Nanobody variants against the Clp protease adapter ClpS

The starting design was a 124-residue nanobody (VHH) modelled against helices and an adjoining loop of ClpS, the ATP-dependent Clp protease adapter protein from Verrucomicrobiota.

Target sequence: MAVAQLTSPEVVKEESVEDKVKEAFDQLWGVIVWNDPINLMSYVVYVFQRVLKMSKQDATRHMLEVHNKGKSMVAKETKEKAELLVHQLQGFGLQATMEKT

Starting binder sequence: EVQLVESGGGVVQPGGSLRLSCAASGFTLSDSIMYWYRQAAGIERELIASIDEGGSTWYADSVKGRFTISRDNSENTMYLQMNSLRAEDTGLYYCVKVSDDEFVPFSYDDLIHWGQGTLVTVSS

In silico complex, binder last:
Amino acid sequence: MAVAQLTSPEVVKEESVEDKVKEAFDQLWGVIVWNDPINLMSYVVYVFQRVLKMSKQDATRHMLEVHNKGKSMVAKETKEKAELLVHQLQGFGLQATMEKT
Amino acid sequence: EVQLVESGGGVVQPGGSLRLSCAASGFTLSDSIMYWYRQAAGIERELIASIDEGGSTWYADSVKGRFTISRDNSENTMYLQMNSLRAEDTGLYYCVKVSDDEFVPFSYDDLIHWGQGTLVTVSS
């Protein structure tokens, strides 16, 4: 019986601290807005300013990225806040999703 | 009506500098948010810098600290000063204006005003 392999609190504790730091960085989620040919460019900019609290310059930059690349990551947040932002963006009629970064 | 003409591209060695110009006509440049894009062969266009009506600037991480956007309102011209150039900066550089019409469809490329581009080649 290999009883000596059951636990090593010191090793688990050190790995746990490192794992907690890694998990904190790994818990960020990107909020993605996708290209949507129905919405007007000025409306998309307005929604970015209102929901994401961006300047007009930043909102337009993201709008152009959506237009040119098909999508843009407009925020990186904790899971719960990313879910809220996705819900709000979808409520304004935008195509929004989230993904782990 | 709206026209954007880029110039100042050329061949430069790594570590060198170039200044690009974007001459605008048909609108007042300082009343618009203006953008610089670049495109290397086989790669998607990259937004690299912008300047708003008040002169506030933004830069992509790939160029921050090396490139400086500016404008001369008396000449209705925007500039991109490019320093410490690298091989990966090679590409076609465009200035861009987004239409002021609030009813521009999101999918309409024709309502984003592009210049013809100026070629920058950083030879290694």
């Amino acid at each position: 019986m290999a009883v000596a392999q059951l636990t090593s609190p010191e090793v688990v504790k050190e790995e746990s601290v490192e794992d907690k730091v890694k998990e904190a960085f790994d818990q960020l989620w990107g909020v993605i807005v996708w290209n949507d040919p129905i919405n007007l460019m000025s409306y998309v900019v307005y929604v970015f300013q209102r929901v994401l609290k961006m300047s007009k310059q930043d909102a337009t930059r993201h709008m152009l990225e959506v237009h040119n690349k098909g999508k843009s990551m407009v925020a990186k947040e904790t899971k719960e806040k990313a879910e809220l932002l996705v819900h709000q963006l979808q409520g304004f009629g935008l195509q929004a999703t989230m993904e782990k970064t | 009506e709206v026209q954007l003409v880029e110039s100042g591209g050329g061949v430069v060695q790594p570590g060198g500098s170039l200044r690009l110009s974007c001459a605008a006509s048909g609108f007042t440049l300082s009343d618009s948010i203006m953008y610089w894009y670049r495109q290397a062969a086989g790669i998607e266009r990259e937004l690299i810098a912008s300047i708003d009506e008040g002169g506030s600037t933004w830069y992509a991480d790939s160029v921050k600290g090396r490139f400086t956007i500016s404008r001369d309102n008396s000449e209705n011209t925007m500039y991109l000063q490019m320093n410490s150039l690298r091989a990966e900066d090679t590409g076609l550089y465009y200035c861009v204006k987004v239409s002021d019409d609030e009813f521009v469809p999101f999918s309409y490329d024709d309502l984003i005003h592009w210049g013809q581009g100026t070629l920058v080649t950083v030879s290694s």

Numbering runs sequentially along each chain, without an antibody scheme. The binder's CDR3 set Phe106 among target Asp36, Met41, Val44, Met63, Val66 and His67, while its backbone hydrogen-bonded to target Asn39, Met41 and Ser42. CDR1, CDR2 and nearby framework residues lay along the target helix from Lys56 to Asn68. Nothing here was measured: the structures were computed, and each effect on binding was judged from how a prediction model rated the interface.

With Leu111 changed to Gly in the first trial, the binder was predicted to far outperform the starting design. This CDR3 leucine had made no consistent contact, and the glycine only grazed target Met41. Elsewhere, binder Val98, Pro105 and Phe106 gained packing against target Met63, Leu40 and Asn39 respectively, while binder Ser50 lost its packing on target Gln57. Removing the side chain may have let the loop settle more closely. The variant became the running best.

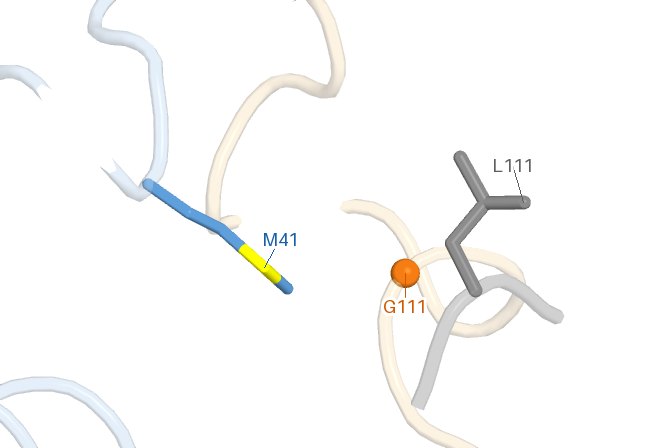
Leu111 to Gly beside target Met41, with the old side chain in gray, the new in orange and target residues in blue. Throughout, dashed lines are the polar contacts of just the one model drawn; only those that persist from model to model count as bonds in the text.

The next trial, Ser107 to Gly, was predicted to hurt binding. The serine side chain, in CDR3, had hydrogen-bonded to the backbone of target Asp36, and glycine made a bond between backbones instead. The missing hydroxyl or a looser loop may explain the decline. Serine stayed.

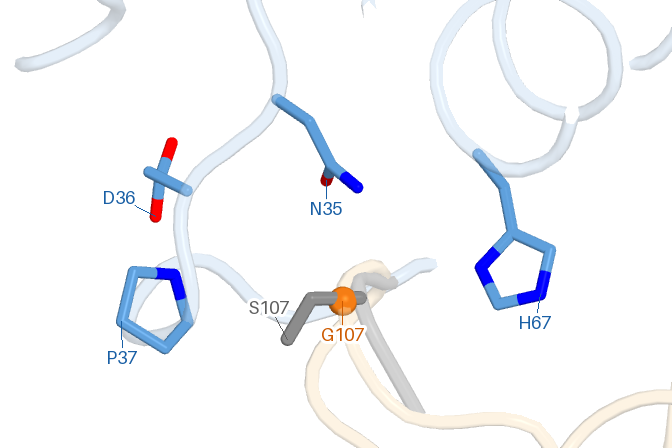
Ser107 to Gly, with target Asn35, Asp36, Pro37 and His67.

For the variant combining Ser99 to Glu and Tyr108 to Arg, affinity was estimated to be lower than that of the running best. In CDR3, position 99 still had no regular partner, and position 108 still brushed target Met41 and His67. Some packing was gained along the target helix, but binder Val98 left target Met63 and binder Glu102 lost its backbone hydrogen bond to target Ser42. The effects of the edits could not be separated, and both were dropped.

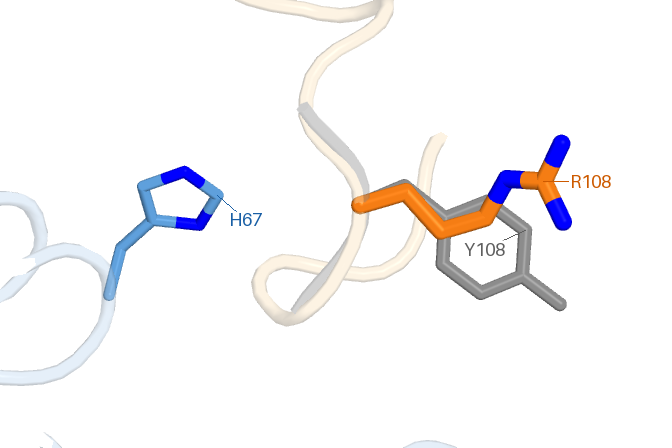
Tyr108 to Arg, with target His67.

After Trp58 to Arg and Gly111 to Glu, the modelled interface was plausibly far less stable. Trp58, in CDR2, had rested against target Arg61, whereas the variant could not be placed reliably on the target. An arginine facing another arginine could be repelled, and glutamate could undo the benefit of glycine, but either explanation is an inference. Neither edit was kept.

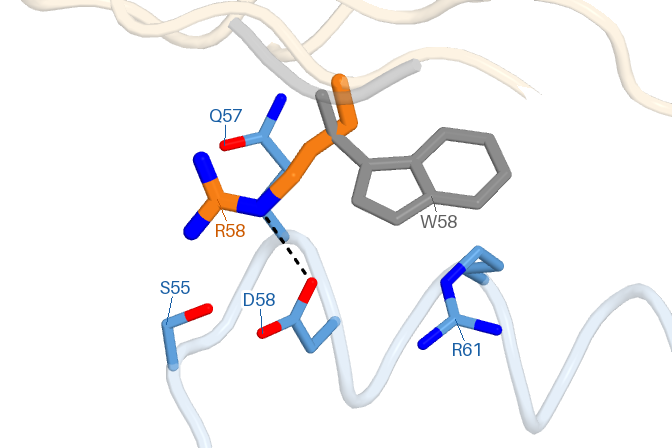
Trp58 to Arg, with target Ser55, Gln57, Asp58 and Arg61.

With Pro105 to Leu and Gly111 to Asn in place, the binder was predicted to fall far short of the running best. Proline's packing against target Leu40 dwindled to a light touch, although the asparagine packed against target Met41 and binder Asp100 gained a salt bridge to target Lys56. The backbone hydrogen bonds from binder Glu102 and Val104 to target Ser42 and Met41 disappeared, suggesting that CDR3 had shifted at a cost the new contacts could not repay. The pair was discarded.

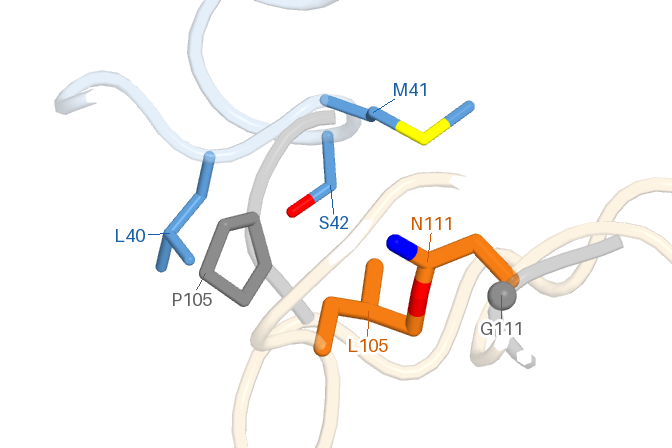
Pro105 to Leu and Gly111 to Asn, with the old binder laid onto the new pose beside target Leu40, Met41 and Ser42.

Glu102 to Asp was predicted to leave binding about the same. The edit shortened a CDR3 side chain while preserving its charge, and a backbone hydrogen bond to target Ser42 gave way to glancing contacts with target Leu40 and Ser42. That bond alone apparently mattered little. The running best was unchanged.

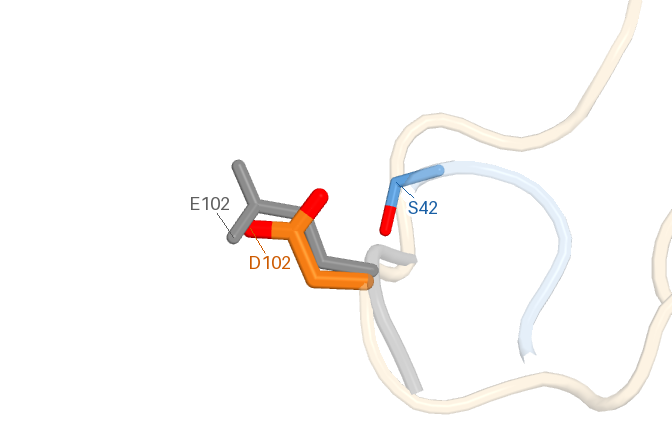
Glu102 to Asp, with target Ser42.

When Glu102 to Asp was paired with Phe106 to Trp, estimated affinity was higher than that of the running best. Tryptophan kept the phenylalanine's contacts, reached target Val33 and Trp34, and added hydrogen bonds to target Asn35 and Asp36. Its larger ring carries an NH donor, which may suit a pocket that is hydrophobic on one side and polar on the other. Binder Asp102 kept the backbone bond to target Ser42 and packed against it. Since that edit had been neutral alone, tryptophan probably supplied the gain. Both edits were carried forward.

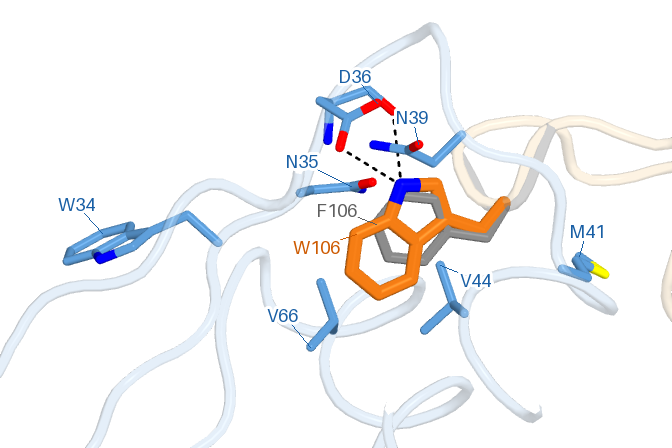
Phe106 to Trp, with target Trp34, Asn35, Asp36, Asn39, Met41, Val44 and Val66.

The interface after Ser50 to Arg was predicted to be much less stable. This CDR2 serine had hydrogen-bonded to target Gln57, and the variant yielded no trustworthy binding arrangement. A long, positive side chain may have been too bulky there, or repelled by target Arg61. Serine was retained.

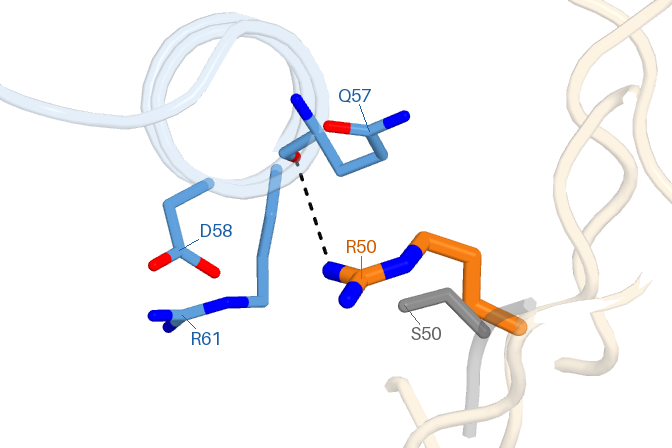
Ser50 to Arg, with target Gln57, Asp58 and Arg61.

With Val98 changed to Ala, the binder greatly underperformed the running best in the prediction. Valine, near the start of CDR3, had packed against target Met63 and Leu64, while alanine only skimmed target Thr60. The smaller side chain probably left this hydrophobic patch poorly covered, and the edit was dropped.

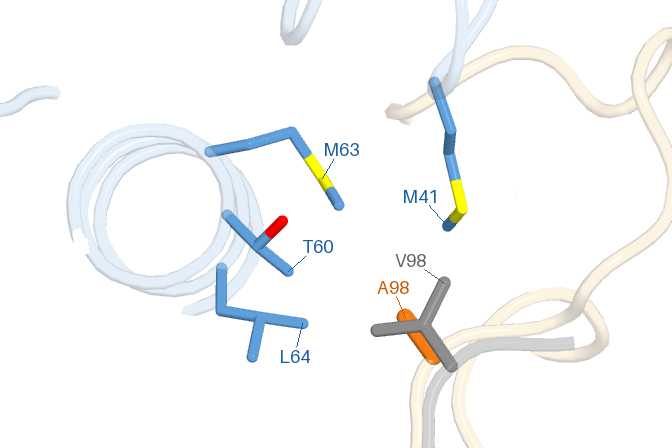
Val98 to Ala, with target Met41, Thr60, Met63 and Leu64.

Together, Ile33 to Tyr and Ser107 to Arg were expected to hurt binding severely. Ile33, in CDR1, had lain against target Lys56 and Gln57, and binder Ser107 had lightly met the target's Asn35 to Pro37 loop and His67. Either larger residue might have crowded its site, but without a dependable pose the cause remained open. Neither was kept.

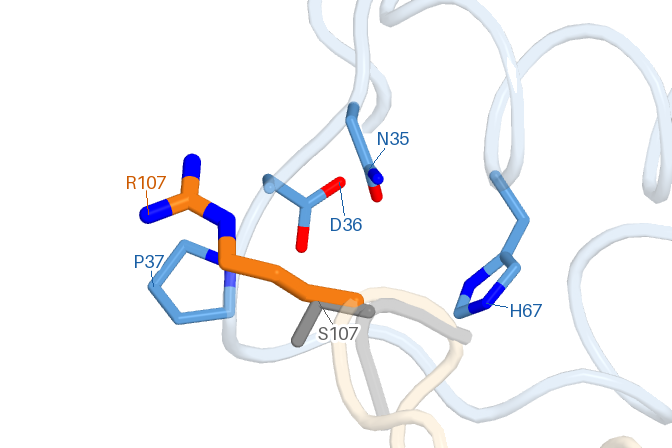
Ser107 to Arg, with target Asn35, Asp36, Pro37 and His67.

The Asp52 to Lys variant's affinity was estimated to be far below that of the running best. The CDR2 aspartate had packed against target Gln57, and with lysine the binder's position became uncertain. The extra length or the reversed charge may have disturbed the fit around that glutamine. Aspartate stayed.

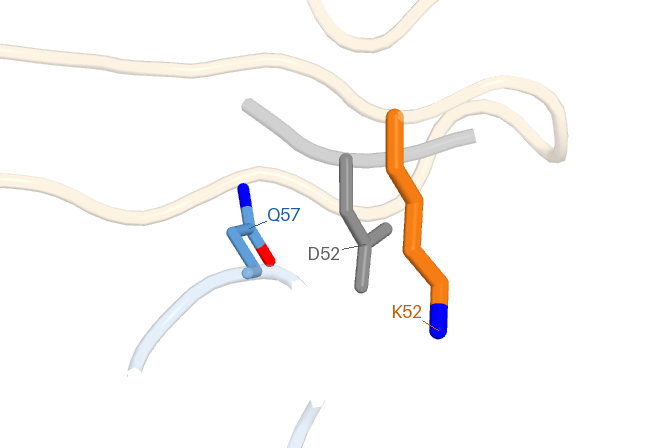
Asp52 to Lys, with target Gln57.

After Val98 to Thr and Trp106 to Tyr, the computed interface was plausibly less stable. Threonine packed against target Met41 and Leu64 but no longer Met63. Tyrosine occupied much of the pocket and hydrogen-bonded to target Asp36 and the Trp34 backbone, yet lost the packing on target Val33 and Trp34 and the bond to target Asn35. A smaller ring, a hydroxyl on a hydrophobic patch, or both could have been responsible. The pair was set aside.

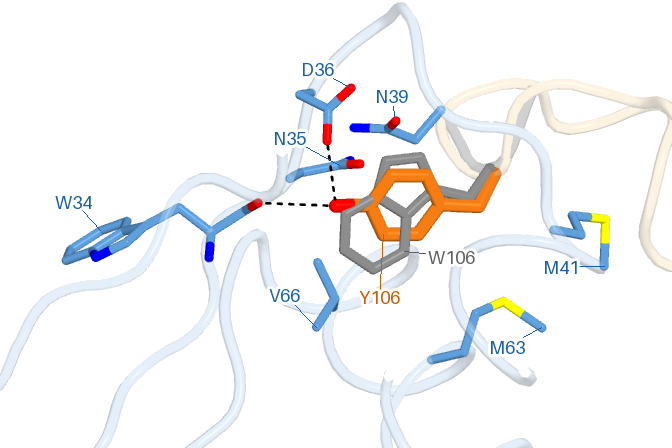
Trp106 to Tyr, with target Trp34, Asn35, Asp36, Asn39, Met41, Met63 and Val66.

With Tyr35 to His and Ile112 to Thr in place, the binder was predicted to trail the running best by a wide margin. The CDR1 tyrosine had covered target Thr60, Arg61 and Leu64, of which histidine kept only Leu64. In CDR3, isoleucine's packing against target Met41, Leu64 and His67 became faint, and binder Asp109 lost its hydrogen bond to target His67. Both replacements were smaller and more polar, which likely suited this surface poorly, though their shares of the loss were unknown. Both were dropped.

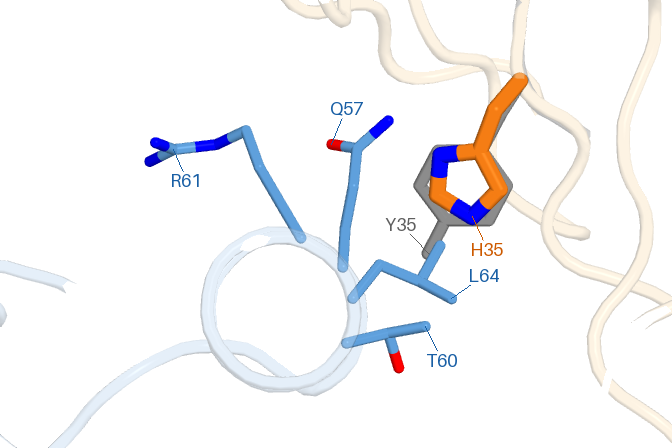
Tyr35 to His, with target Gln57, Thr60, Arg61 and Leu64.

Ser56 to Gly made little difference to predicted binding. This CDR2 position held a backbone hydrogen bond to target Gln57 both before and after, so the side chain appeared dispensable. The running best kept its serine.

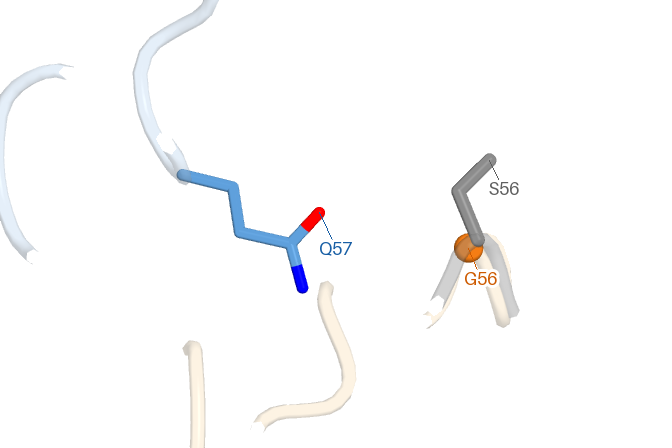
Ser56 to Gly, with target Gln57.

When Ser107 to Gly was tried again, now beside binder Trp106, estimated affinity was much lower than that of the running best. Light contacts with target Asn35, Asp36 and His67 persisted, and only a touch on target Pro37 vanished. Those contacts hardly explain so large a drop, though glycine may have made the loop around the tryptophan too flexible. Serine again stayed.

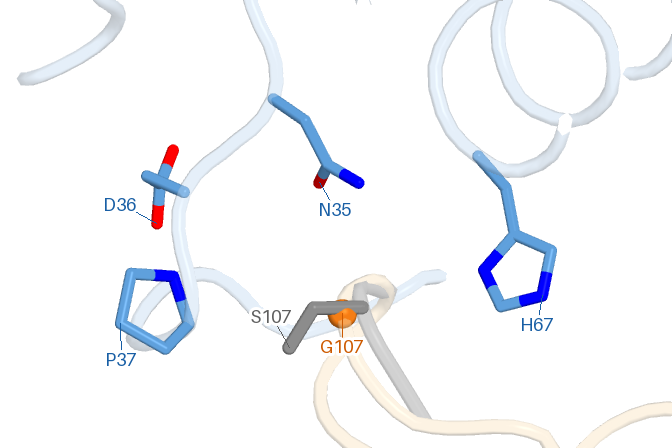
Ser107 to Gly, with target Asn35, Asp36, Pro37 and His67.

The modelled interface after Ser99 to Pro and Ser107 to Gly was plausibly far less stable. Proline gained packing against target Met41, but glycine again lost touch with target Pro37, and binder Val98 and Ile112 stopped packing against target Met63 and Leu64 respectively. The glycine edit alone had already caused a large decline, so the trial showed only that proline did not rescue it. Neither edit was kept.

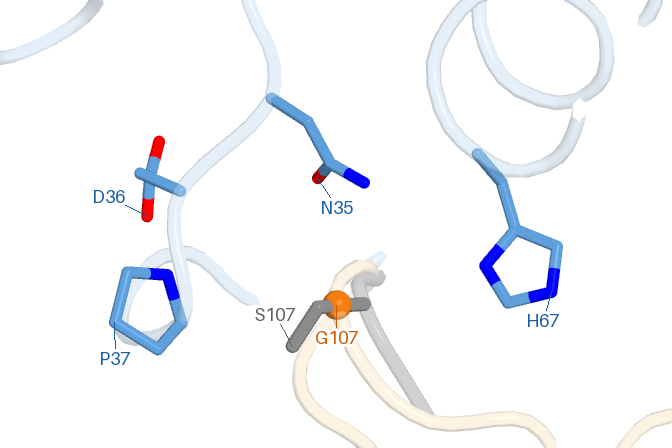
Ser107 to Gly, near target Asn35, Asp36, Pro37 and His67.

With Trp106 to Ala and Tyr108 to Asn, the binder was predicted to perform far worse than the running best. Alanine preserved the backbone hydrogen bonds to target Asn39 and His67 but packed only against target Met41, leaving the pocket largely empty. Binder position 108 grazed target Met41 and His67 as before. The contacts pointed to the missing ring, although the trial did not isolate it. Both edits were discarded.

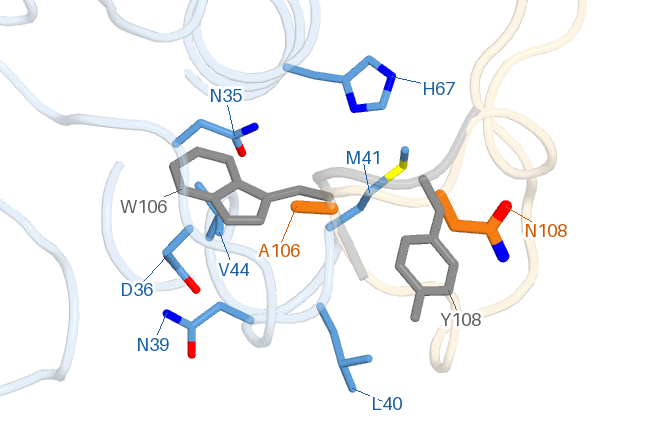
Trp106 to Ala and Tyr108 to Asn, with target Asn35, Asp36, Asn39, Leu40, Met41, Val44 and His67.

Leu29 to Phe together with Phe103 to Tyr was predicted to help binding. Position 29, in CDR1, had no consistent target contact with either residue, and position 103, in CDR3, only brushed target Leu40 with either ring. Binder Trp106 even lost its packing against target Val33. The contacts did not explain the gain, and neither edit could be credited alone. The pair entered the running best.

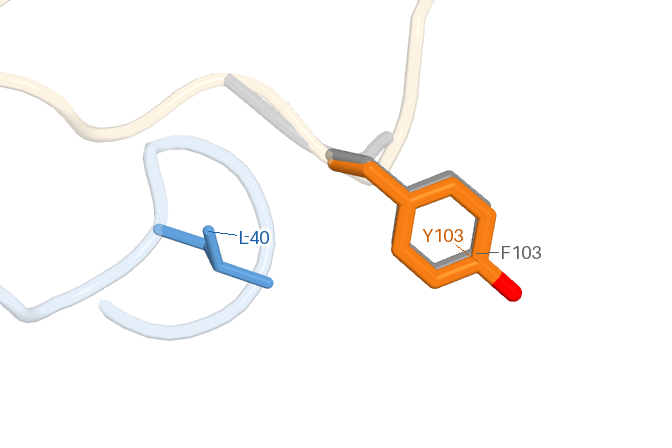
Phe103 to Tyr, with target Leu40.

The Ser107 to Phe variant's affinity was estimated to be lower than that of the running best. Phenylalanine packed against target Asn35, Asp36 and Pro37, which serine had only grazed, and binder Trp106 regained target Val33. Added contact was evidently not enough, perhaps because a bulky nonpolar ring suited this largely polar loop less well than a small hydroxyl. The edit was dropped.

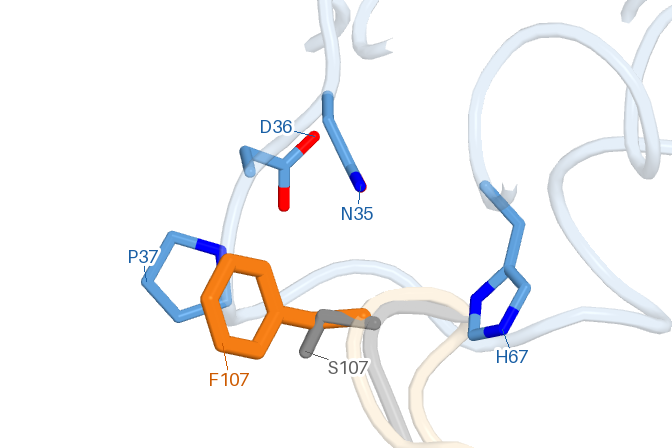
Ser107 to Phe, with target Asn35, Asp36, Pro37 and His67.

The best design overall carried Leu29 to Phe, Glu102 to Asp, Phe103 to Tyr, Phe106 to Trp and Leu111 to Gly. It was predicted to bind far better than the start, and its interface was modelled with confidence.

Final binder sequence: EVQLVESGGGVVQPGGSLRLSCAASGFTFSDSIMYWYRQAAGIERELIASIDEGGSTWYADSVKGRFTISRDNSENTMYLQMNSLRAEDTGLYYCVKVSDDDYVPWSYDDGIHWGQGTLVTVSS

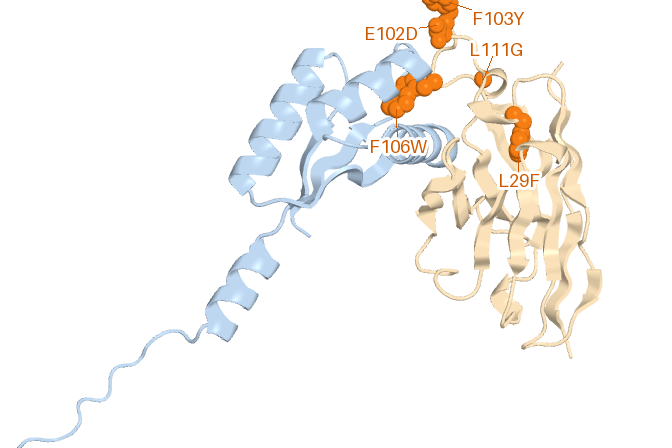
The whole final complex, with the target in pale blue, the binder in pale orange and the side chains that differ from the start as orange spheres.

Against this target, the predictions favored a large aromatic residue at binder position 106, with tryptophan the best of those tried. It packed against target Met41, Val44, Met63 and Val66 while hydrogen-bonding to target Asn35 and Asp36. The favored CDR3 also had serine at 107, glycine at 111, proline at 105 against target Leu40, and a backbone paired with that of target Asn39 and Met41. Around target Leu64, the predictions preferred hydrophobic bulk, most clearly binder Val98 and, on joint evidence, Tyr35 and Ile112. They also favored the short, polar binder residues Ser50 and Asp52 beside target Gln57. Binder Phe29 and Tyr103 helped as a pair for unclear reasons, while positions 56 and 102 tolerated small changes.

The predictions disfavored long, positive side chains at binder positions 50 and 52, alanine at 98, and either glycine or phenylalanine at 107. Variants that shrank Trp106, replaced Ile33 or Trp58, or restored a side chain at 111 also fared worse, although each carried another edit that may have shared the blame.